Student: How does a binder grip a surface where greasy side chains lie among charged ones? The target is the DSP-PTPase phosphatase fused to NAD+ kinase domain-containing protein from a Gemmatimonadota bacterium, possibly just one domain of it.

Target sequence: MSLLESIQGATNAALPLPWLATAGQPSAEMFTAAKASGVTAVIDLRDPMEPRSFDEAATLAELGIEYVNIPVNSGALSTELLERILAAVRAHADTPTILHCASANRVGGALIPYFIIDKGMDEQAAIDAAMAVGLRSAELMEWGLAYARAHG

Starting minibinder: MSEAERARAEKRERLVELLKRLHDWLVRQYVEANKGSDDFGPLVEALTEFAKENLRASLGAPIEEDEEAVEWLRGEVIKIYKEARREYLRRAA

This is the structural model for those sequences.
């Protein structure tokens, strides 16, 4: 079972990089399949106050998968927040990793600077890749582009 | 114009540009999935509401200039749909 197949069915499930699967909220069962597919890390961009159907941290701890929660909400989009997300993504590069939020919208926005700075994509290509991931917010797009322009 | 009004207008302009890029991408996906259907009214209405929601989330309650921007984006959606549909049908012939 491939990395992408393990989370197939989660909202906007995609594989923007061979080692990085992205999606909205995976189920607990999907995390079990992801472990079997070699996933070693999950980066969760949900805010702790968002509704939760299961204890994701506990689930991943039982599976031996690293869990990183870097909360993103629209009222607090900062340069520092984006730097934390990029650092986490970079720290897990080339190892099977899941990056998710509720619908992959925030994930798409945060990946724009990674695509531009780390992967060398031009802005249009990075926007297209982010939209394929699930980006649907102009404000999140602006957040990612502004960072890339200031730091690229 | 006040400083607040100027700041809102500048932010609106940036968001409208990004919304056009979002719309262009979504339209092209829809044309491919719908095999160039000429029944695109529902898509236009959905993307118009999408633009309203995006602008309201960032700018707050709409003012006339925000509504004018939404109407402009609606026209752009119709234009890009017709172009993308023409290209699709040419390939399919």
């Amino acid at each position: 079972m491939s990395l992408l197949e393990s989370i197939q069915g989660a909202t906007n499930a995609a594989l923007p990089l061979p080692w990085l699967a992205t999606a909205g909220q995976p189920s607990a069962e999907m995390f079990t399949a992801a472990k079997a597919s070699g996933v070693t890390a999950v980066i969760d961009l949900r805010d702790p106050m968002e509704p939760r159907s299961f204890d994701e941290a506990a689930t991943l701890a039982e599976l031996g998968i690293e869990y990183v929660n870097i909360p993103v909400n629209s009222g607090a989009l900062s340069t520092e927040l984006l730097e934390r997300i990029l650092a986490a993504v970079r720290a897990h590069a080339d190892t099977p990793t899941i990056l998710h939020c509720a619908s992959a919208n925030r994930v798409g926005g945060a990946l724009i600077p990674y695509f531009i700075i780390d992967k060398g994509m031009d802005e249009q290509a990075a926007i297209d890749a982010a939209m394929a991931v699930g980006l649907r917010s102009a404000e999140l797009m602006e957040w990612g582009l502004a960072y890339a322009r200031a730091h690229g | 114009m006040s400083e607040a009004e100027r700041a809102r207008a500048e932010k609106r302009e940036r968001l409208v540009e990004l919304l056009k890029r979002l719309h262009d991408w979504l339209v092209r996906q829809y044309v491919e999935a719908n095999k160039g259907s000429d029944d695109f009214g529902p898509l236009v209405e959905a993307l118009t509401e999408f633009a309203k929601e995006n602008l309201r989330a960032s700018l707050g309650a709409p003012i006339e200039e925000d509504e004018e921007a939404v109407e402009w984006l609606r026209g752009e959606v119709i234009k890009i749909y017709k172009e993308a549909r023409r290209e699709y049908l040419r390939r399919a012939a």

Tutor: It must cover nonpolar atoms without stranding charges. Here the binder's first helix lies across the target's I127, M131, A138 and M141, with charged neighbours such as E139 and E142, while its second helix meets the loop around the target's R136. All structures and outcomes here are computed, not measured. Each trial is compared with the parent, the best design so far.

Student: Does L22F bind more tightly or more loosely than the parent?

Tutor: Far more loosely, by prediction. The binder's L22 nestles among the target's M131, R136, A138 and M141. With phenylalanine, no reliable arrangement emerges, perhaps because the rigid ring does not fit.

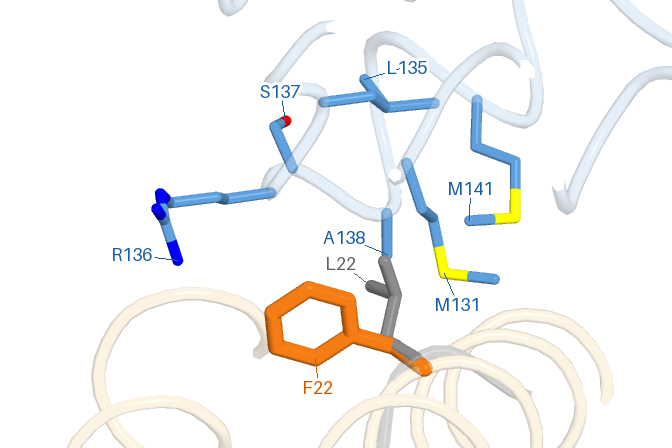
L22F near the target's M131, A138 and M141, with the old side chain gray, the new one orange and target residues blue. In every panel, a dashed line is a polar contact in that particular model; the description keeps to bonds found in a majority of the models.

Student: What happens if we go with R14N?

Tutor: Predicted binding gets weaker. The binder's R14 forms a salt bridge with the target's E142, which short, neutral asparagine hardly reaches. The binder's K11 picks up that partner, apparently without making up the loss.

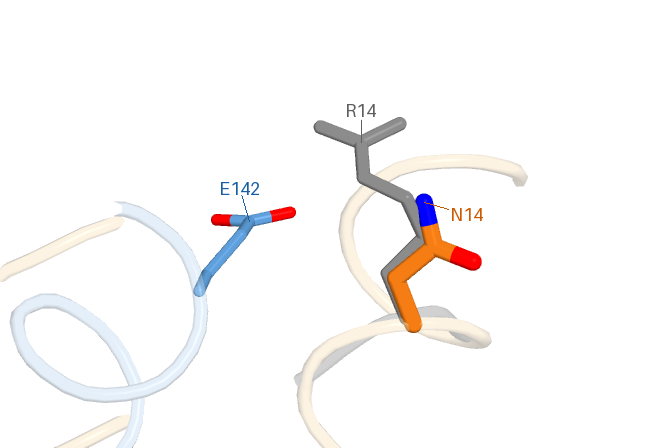
R14N beside the target's E142.

Student: What would you anticipate from L15Y with S58R?

Tutor: A steep predicted decline. The binder's L15 rests on the target's A138, and its S58 grazes the target's E139. The variant has no dependable placement. Both replacements add bulk, so either could cause crowding.

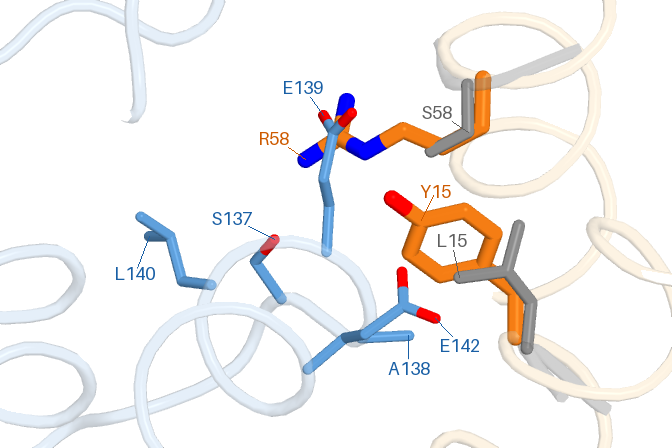
L15Y and S58R laid onto the parent's pose, near the target's A138 and E139.

Student: What happens when the binder carries R14K?

Tutor: Modelled binding deteriorates sharply. Yet lysine keeps the salt bridge to the target's E142 and also packs against it, so the contacts do not explain this.

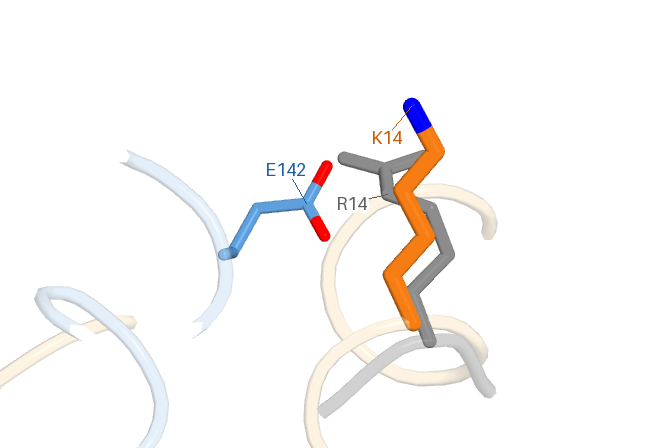
R14K beside the target's E142.

Student: Is complex formation favoured or disfavoured by L26N with N54A?

Tutor: Strongly disfavoured in the prediction, with no trustworthy pose. The binder's L26 leans on the target's R136, and its N54 hydrogen-bonds to the backbone of the target's A138. One replacement makes a greasy contact polar and the other removes a bonding group; either could matter.

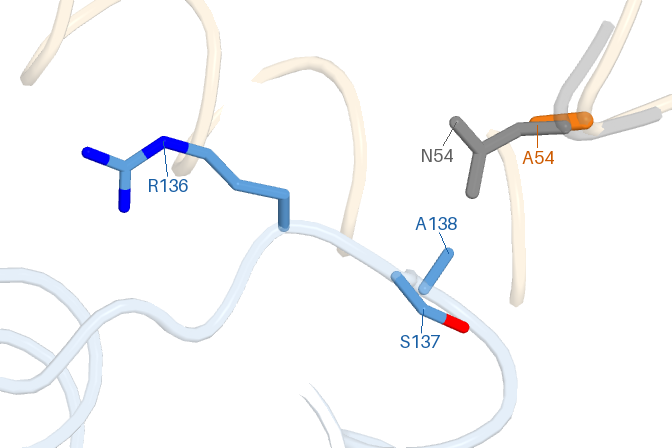
N54A laid onto the parent's pose, beside the target's R136, S137 and A138.

Student: Is the L18A variant a stronger binder than the parent?

Tutor: Yes, it is predicted to be stronger, and it becomes the parent. Leucine touches the target's A138, M141 and E142; alanine keeps the first two. The binder's R14 now packs against E142, its R21 reaches M141, and its E17 pairs with the target's R149. A smaller side chain may let the helix settle more snugly.

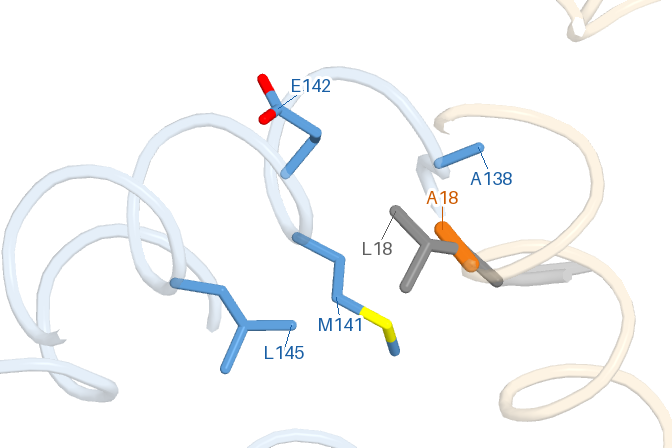
L18A among the target's A138, M141, E142 and L145.

Student: Does A18D with L22F tighten or loosen binding?

Tutor: It is expected to loosen it greatly, and no convincing pose remains. Aspartate brings a charge to where alanine meets the target's nonpolar A138 and M141. But L22F does similar damage alone in the starting design, so aspartate's share is unknown.

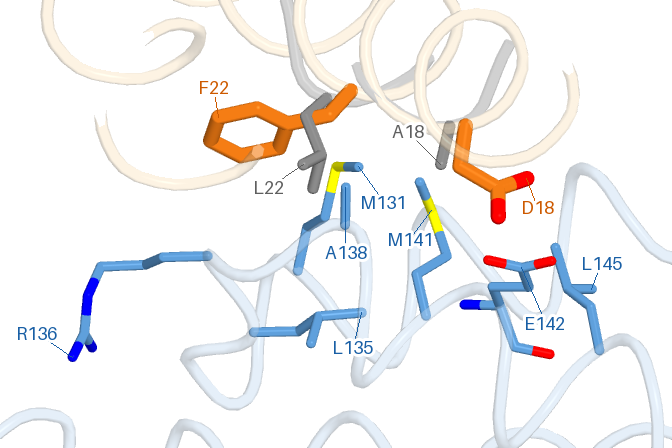
A18D and L22F near the target's M131, A138, M141 and E142.

Student: And if we go with L22A?

Tutor: Computed binding gets weaker. Leucine spans the target's M131, R136, S137, A138 and M141, whereas alanine reaches only M131. The binder's R21 also loses M141, and its L26 loses R136. This hollow seems to need filling.

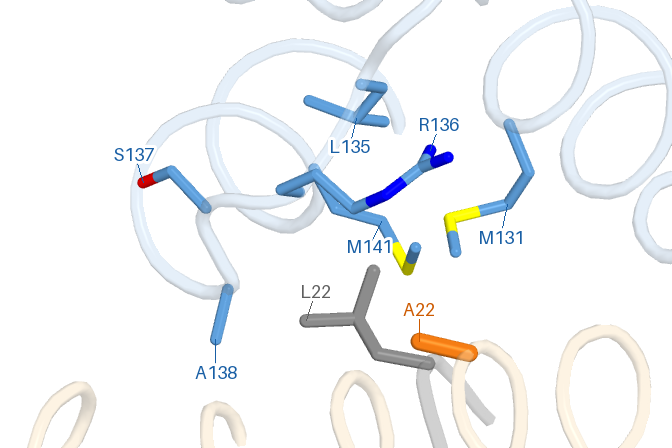
L22A near the target's M131, R136, A138 and M141.

Student: What would you expect from L19I?

Tutor: Essentially no predicted change, so the parent stays. Both isomers rest on the target's A138, suggesting that either branching pattern serves. The bridge from the binder's E17 to the target's R149 disappears at no evident cost.

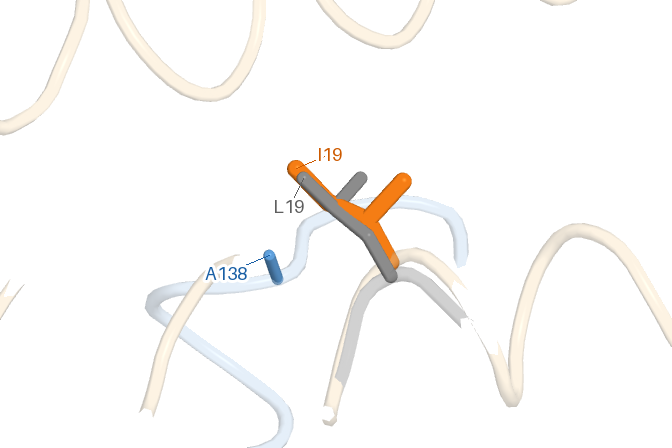
L19I beside the target's A138.

Student: What happens when the binder carries R21L and I80Q?

Tutor: Predicted binding improves, and both replacements pass into the new parent. The binder's R21 pairs with the target's E123 but also sits near the like-charged R149. Leucine gives up both interactions while still covering the target's I127 and M141, and the binder's R28 gains a bridge to the target's D128. Position 80, in the binder's third helix, has no lasting target contact either way. Relieved repulsion is plausible, but neither replacement is tested alone.

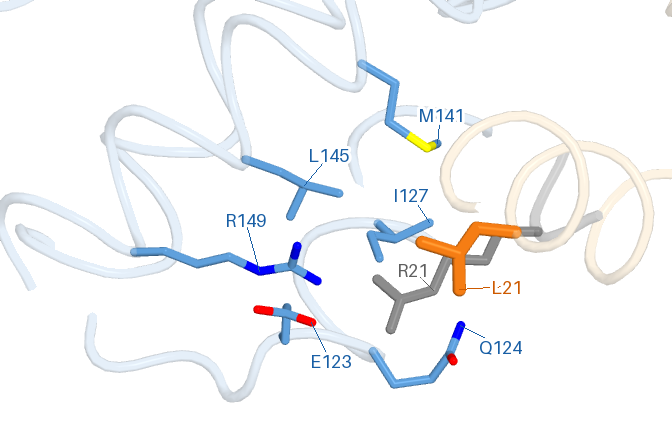
R21L among the target's E123, I127, M141 and R149.

Student: Is the complex favoured or disfavoured by E17R with D24R?

Tutor: Neither, by prediction, and the parent stays. The binder's position 24 goes from brushing the target's Q124 to hydrogen-bonding with it. Meanwhile its position 17 loses the bridge to the target's R149, and its L21 leaves the target's I127. Gains and losses may cancel.

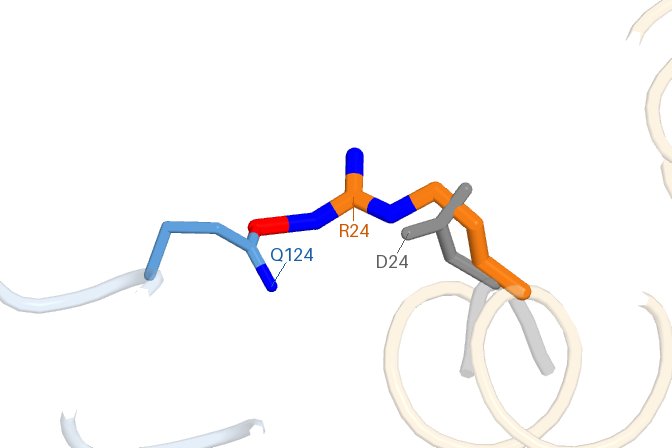
D24R beside the target's Q124.

Student: Does R14K make this parent a stronger binder?

Tutor: No, the prediction is about equivalent, so arginine stays. Lysine still lies against the target's E142, though without the salt bridge. The same replacement is very costly in the starting design, so its effect appears to depend on the surrounding sequence.

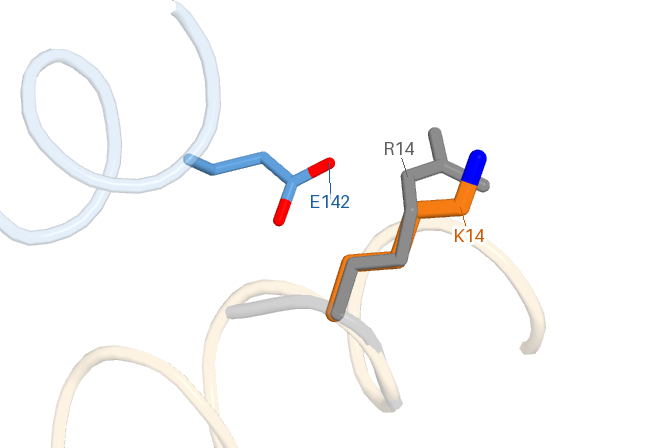
R14K next to the target's E142.

Student: Is predicted binding tighter or looser with L19F and N54S?

Tutor: Much looser. Phenylalanine scarcely meets the target's A138, where leucine packs, and serine loses asparagine's hydrogen bond to that residue's backbone. The binder's L15 and L22 also leave A138, while its K11, L15 and A18 gain contact with the target's E142. The helix seems to slip, and either replacement could be responsible.

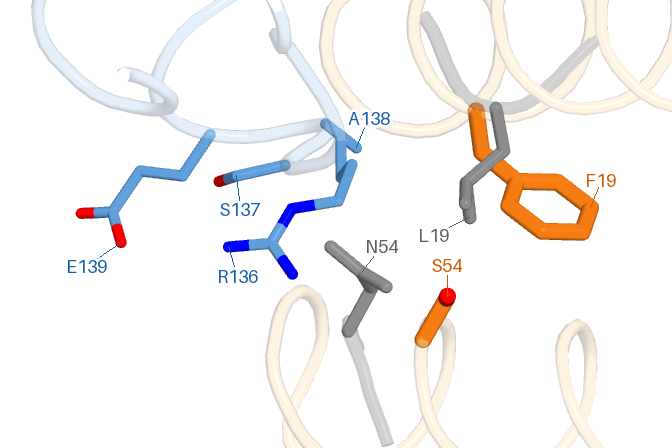
L19F and N54S near the target's R136, S137, A138 and E139.

Student: What if we go with L22M?

Tutor: Modelled binding improves, making this the parent. Methionine keeps leucine's contacts with the target's M131, R136, A138 and M141 and adds L135 and S137, although the binder's L21 loses M141. A flexible, unbranched chain probably follows a hollow that alanine underfills and phenylalanine fits poorly.

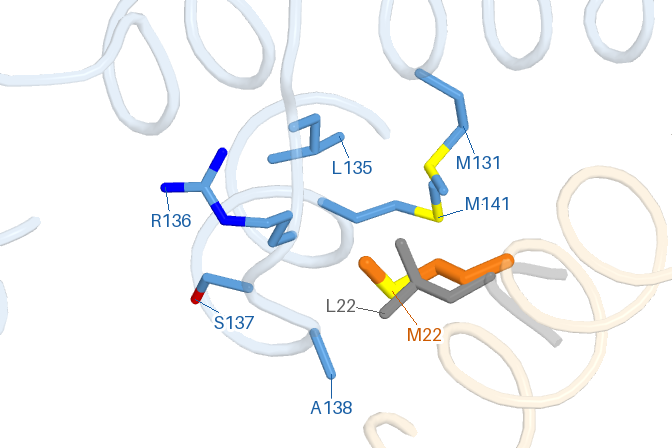
L22M among the target's M131, L135, R136, S137, A138 and M141.

Student: What would you anticipate from A18G?

Tutor: A predicted decline. Alanine's methyl group sits against the target's A138 and M141, while glycine only skims M141. The binder's E17 also ends up near the target's like-charged E123. Lost packing and glycine's tendency to loosen helices may both contribute.

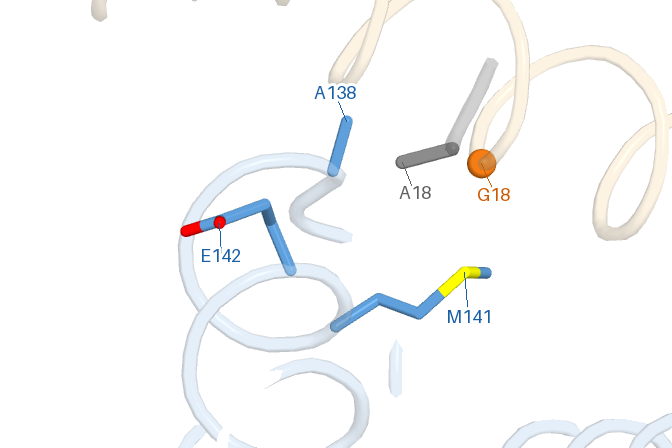
A18G near the target's A138, M141 and E142.

Student: Which design is best overall?

Tutor: The one carrying L18A, R21L, L22M and I80Q. It is predicted to bind far better than the start, with a confidently modelled interface.

Final sequence: MSEAERARAEKRERLVEALKLMHDWLVRQYVEANKGSDDFGPLVEALTEFAKENLRASLGAPIEEDEEAVEWLRGEVIKQYKEARREYLRRAA

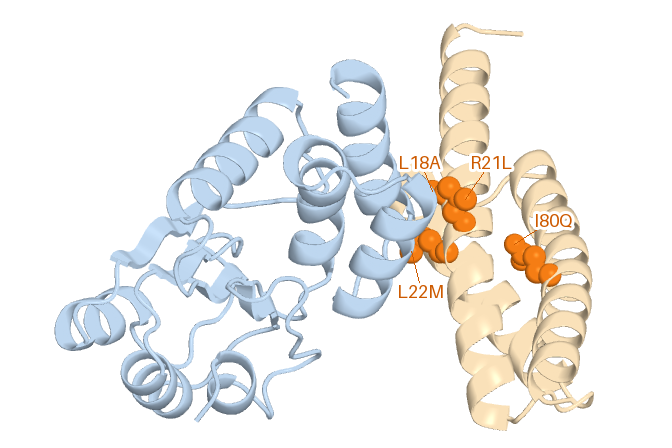
The final complex, with the target pale blue, the binder pale orange and side chains that differ from the start as orange spheres.

Student: What does this target want from a binder?

Tutor: The predictions favour a closely fitted nonpolar centre over the target's M131, A138 and M141. On the binder, that means flexible methionine at 22, alanine rather than leucine or glycine at 18, and leucine or isoleucine at 19. The best design also has L15 on the target's A138, L21 on its I127 and N54 bonded to its backbone, though these are only changed in pairs. The binder's W25 and F50 add packing but are untested.

Around the edge, the predictions favour arginine at binder position 14, facing the target's E142. The binder's K11 and R28 pair with the target's E139 and D128, while the bridge from its E17 looks dispensable. They argue against phenylalanine or alanine at 22 and, less certainly, against aromatic rings at 15 or 19, a charge at 18, or losing the asparagine at 54.